Interviewer: The target is a histidine kinase from Komagataeibacter, possibly just one domain of it, and the binder is a nanobody that sits against a helical surface.

The target sequence is MLSDNVNATPLPHHNRMIFMTSPARDSADTTDDRLRRHIHDIRGHLSPAMLRADSLALSRDERTRQAARDILAALDAATGELSAMRQLLAARKS

The starting nanobody is QVKLEESGGGLVQAGGSLRLSCAASGRTSSIRTIGWFRQTPGKERELVAAIVVVFDSPHYADSVKGRFTISRDNAKSTVYLQMNSLKPEDTAVYYCAATLPGGPEWYWGPGTQVTVSS

Here is the predicted structure of the unmutated complex.
């Protein structure tokens, strides 16, 4: 609700629970939502890159296959970092 | 280390529909990319549709967008290709294919024939 997204029916007694008196939490929640959106968008950019790198691994040219292996390793690492960021954000909500 | 087995191919009239299935076994929990390629005699295999598994993100060749849908059943380690509005040019051997982390190797099924008659 307040989970702070608030249950107390809309909010606890309004005169004490004027929503605006918790700006820091609201700001943190908004920031976390923006970060989740960025993570989602970055994953959307990485997905086609990963497919393209997998496809390059079918090339008859060894230099191209080696580049594909290097790109896939980098993409796997970036994916791992995004997963770690999502886990940190999930822990903040608990 | 992944085995792939296709099913669901056959003969269908133009405008019809067909659903291909690919059963995966072995190191299926580690699959990076899984999808479908197709090949006509004398030509190279071409990508039709694939899912990048970690992102659950489907991708399609332009020639099949809007007509084909790839999906995955994680509980059964099965990927599907729903093919609608089939055209004679969709006639090919369809192969299920997958990659694993740690290398660029593609694993291939034996293929299933799809024939679309006019």

What does the site offer?

Designer: One stretch of the target runs from Arg43 to Leu58, with greasy Met50 and Leu51 near acidic Asp54. Another contributes Arg69, Leu72, Asp76 and Thr79. Numbering is sequential along each chain, with no antibody scheme. Every structure and outcome here is a computer prediction, not a binding measurement.

Interviewer: Start with S57D/T99P. Binder Ser57 in CDR2 hydrogen-bonds to target Ser47, and Thr99 in CDR3 bonds to and rests against target Asp54. Is binding preserved?

Designer: No, predicted binding is greatly reduced, and the variant has no reliable placement on the target. Proline lacks threonine's hydroxyl and constrains the backbone, while aspartate adds a charge at the interface. Either could be responsible.

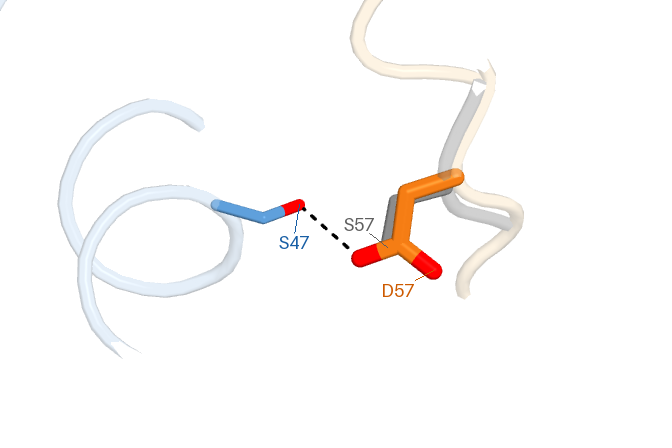
Close-up of S57D by target Ser47, with the old side chain gray, the new one orange and target residues blue. Dashes in these pictures mark polar contacts in a single prediction; the discussion ignores those that don't recur across predictions.

Interviewer: In R32H/W106S, CDR1's Arg32 starts out salt-bridged to target Asp54 and Asp76 and lying against Met50 and Leu72. CDR3's Trp106 covers target Asp54 and Leu58 and bonds to the Asp54 backbone. Statement: this would impair recognition. True?

Designer: True, predicted recognition is severely impaired, and no convincing complex forms. Histidine is shorter than arginine and mostly uncharged, and serine cannot cover what tryptophan does, so both mutations may remove an anchor.

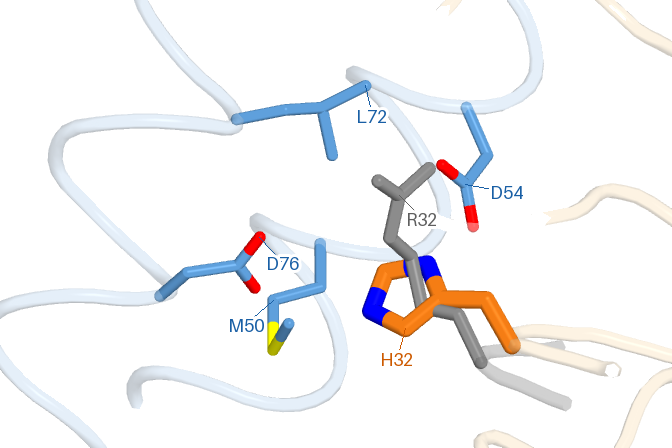
Close-up of R32H with target Met50, Asp54, Leu72 and Asp76.

Interviewer: R32K/P104K changes that same arginine, along with CDR3's Pro104, which leans on target Arg69. Verdict?

Designer: Strongly detrimental in the prediction, with the binder's position left uncertain. Lysine keeps the charge at 32 but lacks the broad guanidinium group suited to bridging two aspartates. Lys104 could also be repelled by target Arg69.

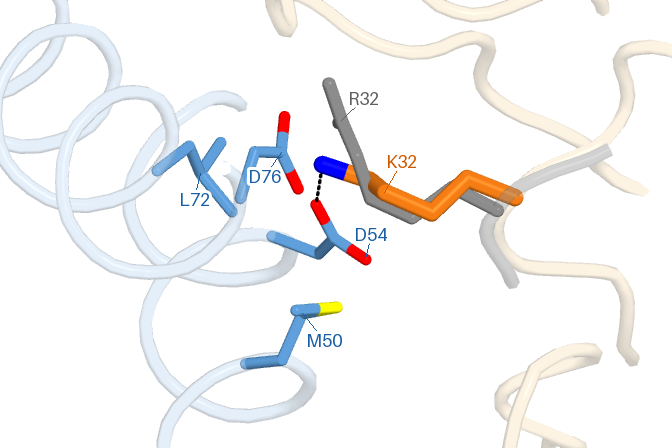
Close-up of R32K with target Met50, Asp54, Leu72 and Asp76.

Interviewer: R32K/T33I alters Arg32 and its neighbour Thr33, which both engage target Asp54, the threonine through a hydrogen bond. Is this a poorer binder than the starting design?

Designer: Yes, it is predicted to be far poorer, without a trustworthy binding mode. Isoleucine cannot supply that hydrogen bond, so target Asp54 may be losing support from both positions.

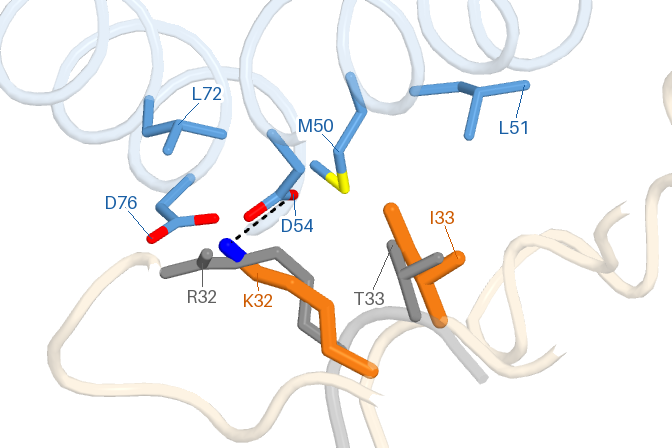
Close-up of R32K/T33I with target Met50, Leu51, Asp54, Leu72 and Asp76.

Interviewer: Binder Val54 in CDR2 touches target Thr79 and makes a backbone hydrogen bond to Arg43. If it changed along with the bridging Arg32, as R32K/V54R, would binding suffer?

Designer: Yes, predicted binding suffers badly, and again no dependable complex emerges. The new arginine may crowd the site or repel target Arg43. The recurring failures point toward Arg32, though each includes another mutation.

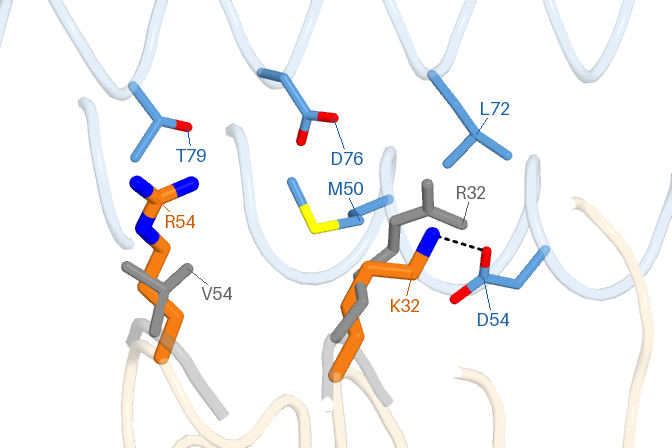
Close-up of R32K/V54R with target Met50, Asp54, Leu72, Asp76 and Thr79.

Interviewer: Pro104 rests against target Arg69. What's P104S likely to do to binding?

Designer: Likely enhance it, according to the prediction, so this becomes the working design. Ser104 keeps the Arg69 contact, and framework Trp108 now reaches target Leu58. Removing the rigid proline may let CDR3 settle more comfortably.

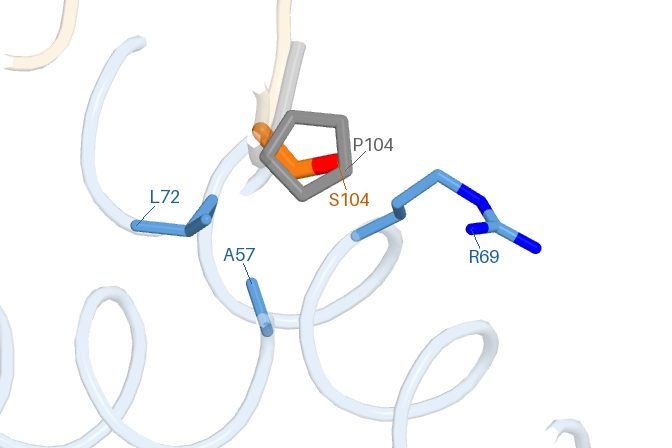
Close-up of P104S with target Ala57, Arg69 and Leu72.

Interviewer: CDR2's His59 hydrogen-bonds to target Ser47 and lies across Ser47, Pro48 and Leu51. Is binding preserved with H59N?

Designer: No, predicted binding is reduced, so histidine stays. Asn59 retains only the contact with target Leu51. The ring apparently offers a reach and a flat surface that the smaller amide cannot match.

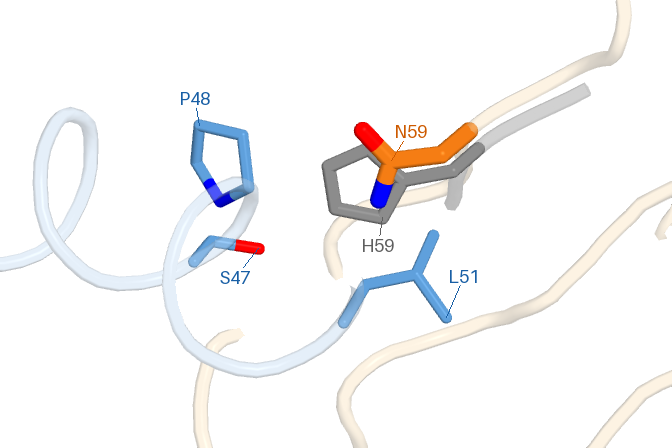
Close-up of H59N with target Ser47, Pro48 and Leu51.

Interviewer: S57G/P101I replaces the serine bonded to target Ser47 and a CDR3 proline that only grazes target Asp76. Statement: this would impair recognition. True?

Designer: Not true; predicted recognition improves, and both mutations join the working design. Ile101 sits against target Asp76, while Gly57 makes no lasting contact. CDR2 shifts too: binder Val52 meets target Ser47, Val54 trades its bond to Arg43 for packing, Phe55 swaps Leu46 for Gly44, and Ala50 leaves Leu51. Isoleucine's added contact or glycine's flexibility could explain the gain.

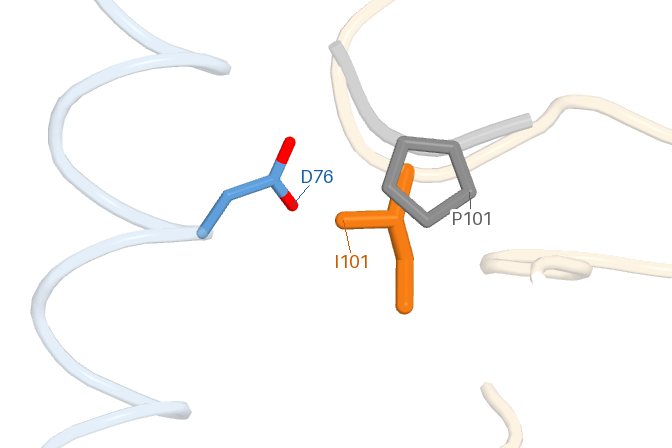
Close-up of P101I with target Asp76.

Interviewer: Binder Phe55 now touches target Arg43, Gly44 and Ser47, while nearby Pro58 has no stable contact. Verdict on F55L/P58A?

Designer: Beneficial in the prediction, and both are carried forward. Leu55 nestles among target Arg43, Leu46, Ser47, Met50 and Thr79, while binder Ala58 stays clear. Binder Asp56 gains a salt bridge to target Arg43, Val54 returns from packing to backbone bonding there, Ala50 regains Leu51, and Val52 leaves Ser47. Leucine may fit this hollow better, or losing proline may relax the loop.

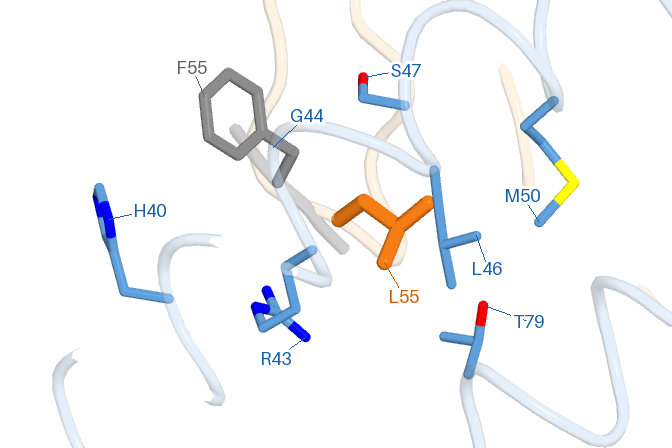
Close-up of F55L with target His40, Arg43, Gly44, Leu46, Ser47, Met50 and Thr79.

Interviewer: CDR2's Val52 sits on target Met50 and Leu51, and CDR3's Gly102 makes a backbone bond to target Asp76. Is V52F/G102N a poorer binder than the working design?

Designer: Yes, a much poorer one by prediction. Asn102 keeps the backbone bond, but Phe52 touches target Ser47 and Leu51, leaving Met50. Binder Ala50 loses Leu51, Asp56 its salt bridge and His59 its hydrogen bond. The bulky ring may displace CDR2, although the asparagine could contribute.

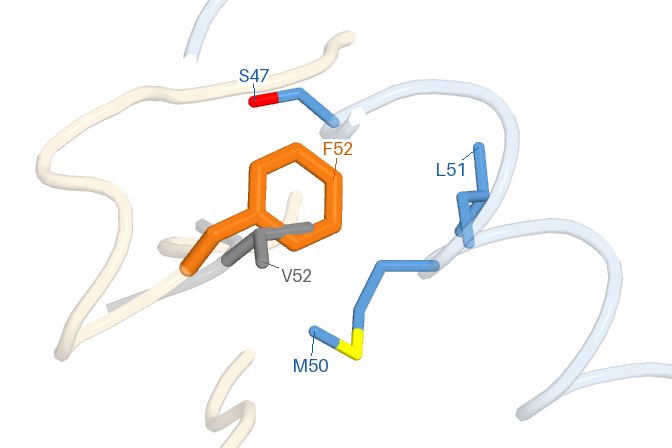
Close-up of V52F with target Ser47, Met50 and Leu51.

Interviewer: CDR3's Leu100 has no persistent contact with the target. If L100R were made, would binding suffer?

Designer: No, it is predicted to hold about steady, and the working design keeps leucine. Arginine finds no regular partner either, presumably because this side chain lies outside the interface.

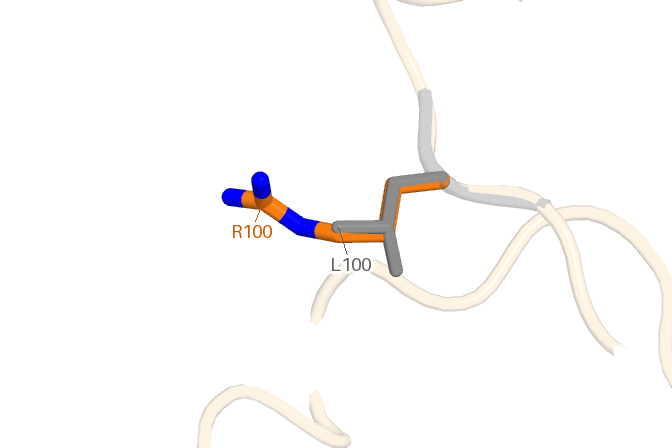
Close-up of L100R, with no target residue near enough to draw.

Interviewer: R32H/W106Y changes the arginine spanning target Asp54 and Asp76, and the tryptophan on Asp54 and Leu58. What's that likely to do?

Designer: Likely diminish it sharply, the prediction says. Tyr106 keeps tryptophan's contacts and adds target Ala57. His32 touches target Met50 and hydrogen-bonds to Asp76, but loses Leu72 and both salt bridges. Binder Val54 gains Met50, while Ala50 and Val52 leave Leu51 and Asp56 loses Arg43. The missing arginine is the likelier cause, though it isn't isolated.

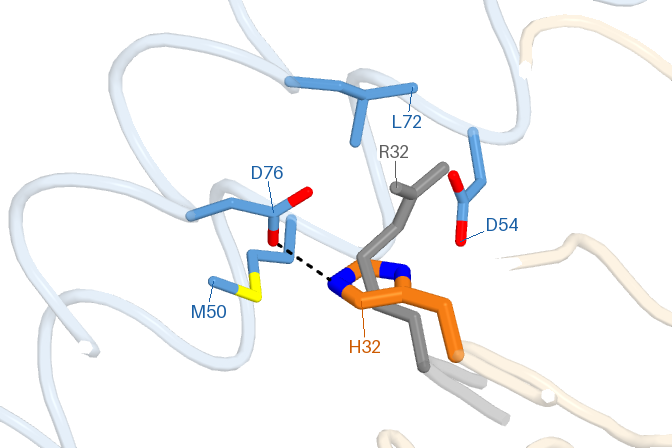
Close-up of R32H with target Met50, Asp54, Leu72 and Asp76.

Interviewer: V52M/L55G replaces the valine on target Met50 and Leu51, and the leucine in the hollow by Leu46 and Thr79. Is binding preserved?

Designer: No, predicted binding is reduced. Gly55 merely brushes the target, and Met52, like Phe52, exchanges target Met50 for Ser47. Binder Arg32 and Val54 gain some packing, but the Ala50 contact, Asp56 salt bridge and His59 hydrogen bond disappear again. An emptied hollow and a crowded position 52 are both plausible causes.

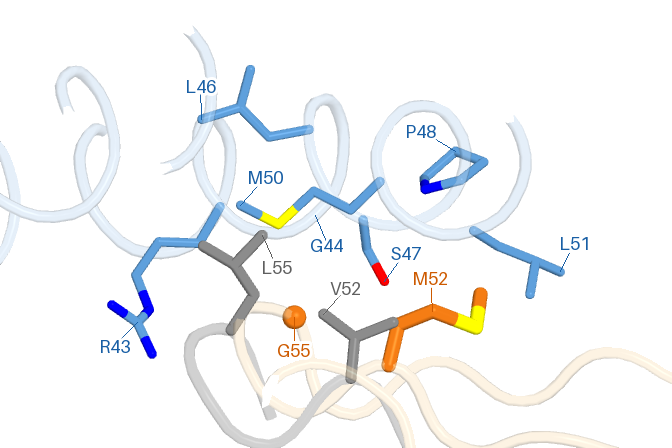
Close-up of V52M/L55G with target Arg43, Gly44, Leu46, Ser47, Pro48, Met50 and Leu51.

Interviewer: Neither CDR1's Thr28 nor Leu100 holds on to the target. Statement: T28V/L100R would impair recognition. True?

Designer: Not true; predicted recognition stays about level, and neither is adopted. Both new residues remain off the target, which probably explains it. Binder Arg32 adds packing against target Asp76, with no evident benefit.

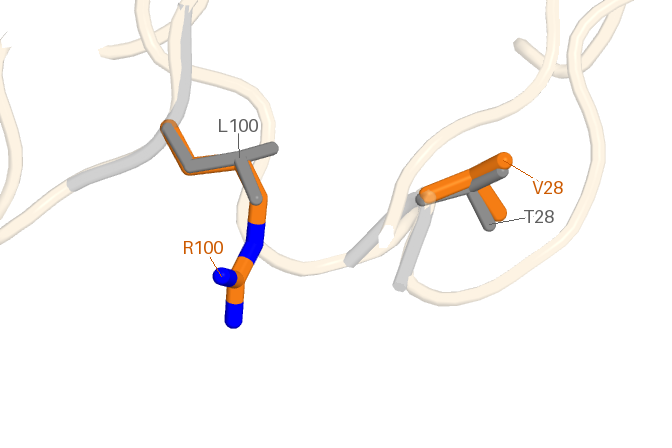
Close-up of T28V/L100R, with no target residue near enough to draw.

Interviewer: Binder Gly57 just skims target Ser47. Verdict on G57L?

Designer: Detrimental in the prediction, so glycine stays. Leu57 does press against target Ser47, and binder Val54 gains Met50, but Ala50 and Val52 lose Leu51 and Asp56 loses its bridge to Arg43. The added bulk seems to push CDR2 out of its seat.

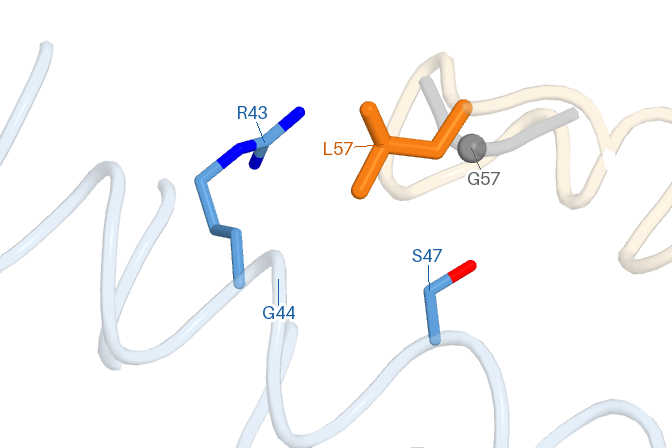
Close-up of G57L with target Arg43, Gly44 and Ser47.

Interviewer: Binder Val54 touches target Thr79 and bonds to Arg43 through its backbone. Is V54T a poorer binder than the working design?

Designer: No, it is predicted to be roughly equivalent, and valine is retained. The similarly sized threonine keeps the backbone bond but loses target Thr79, suggesting that this contact matters little.

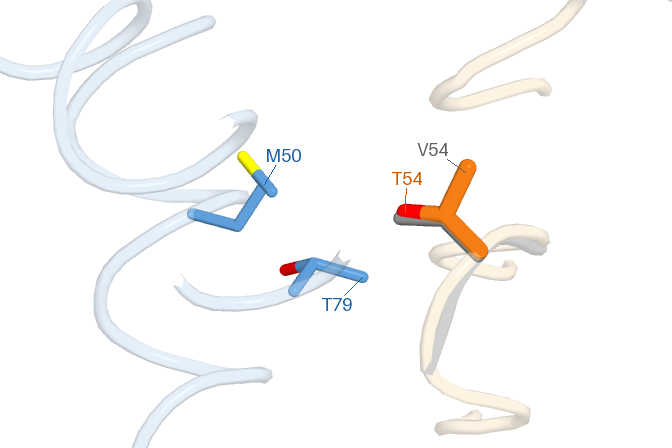
Close-up of V54T with target Met50 and Thr79.

Interviewer: Which design comes out best overall?

Designer: The one carrying F55L/S57G/P58A/P101I/P104S. It is predicted to bind far better than the start, with a confidently modelled interface.

Its sequence is QVKLEESGGGLVQAGGSLRLSCAASGRTSSIRTIGWFRQTPGKERELVAAIVVVLDGAHYADSVKGRFTISRDNAKSTVYLQMNSLKPEDTAVYYCAATLIGGSEWYWGPGTQVTVSS

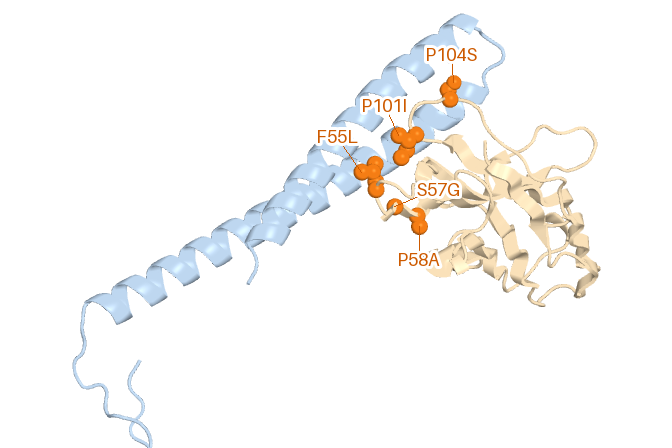
The whole final complex, with the target pale blue, the binder pale orange and the side chains that differ from the start as orange spheres.

Interviewer: So what does this target want from a binder?

Designer: The predictions favor arginine at binder position 32, bridging target Asp54 and Asp76, with the hydroxyls of Thr33 and Thr99 also meeting Asp54. Around target Leu58 they favor aromatic cover from Trp106, Trp108 and framework Phe37. On target Met50 and Leu51 they favor a compact hydrophobic residue such as Val52, with binder Ala50 and Leu47 also against Leu51. Leu55 fills the neighbouring hollow, Asp56 pairs with target Arg43, and His59 bonds to target Ser47. In CDR3, serine is preferred to proline at 104, and Ile101 and the Gly102 backbone meet target Asp76.

Binder positions 28 and 100 look tolerant, and 54 accepts threonine. The predictions argue against bulk at 57 and asparagine at 59. With less certainty, because those mutations came in pairs, they also argue against enlarging Val52, stripping the side chain from 55, or replacing Arg32 and the polar residues around target Asp54.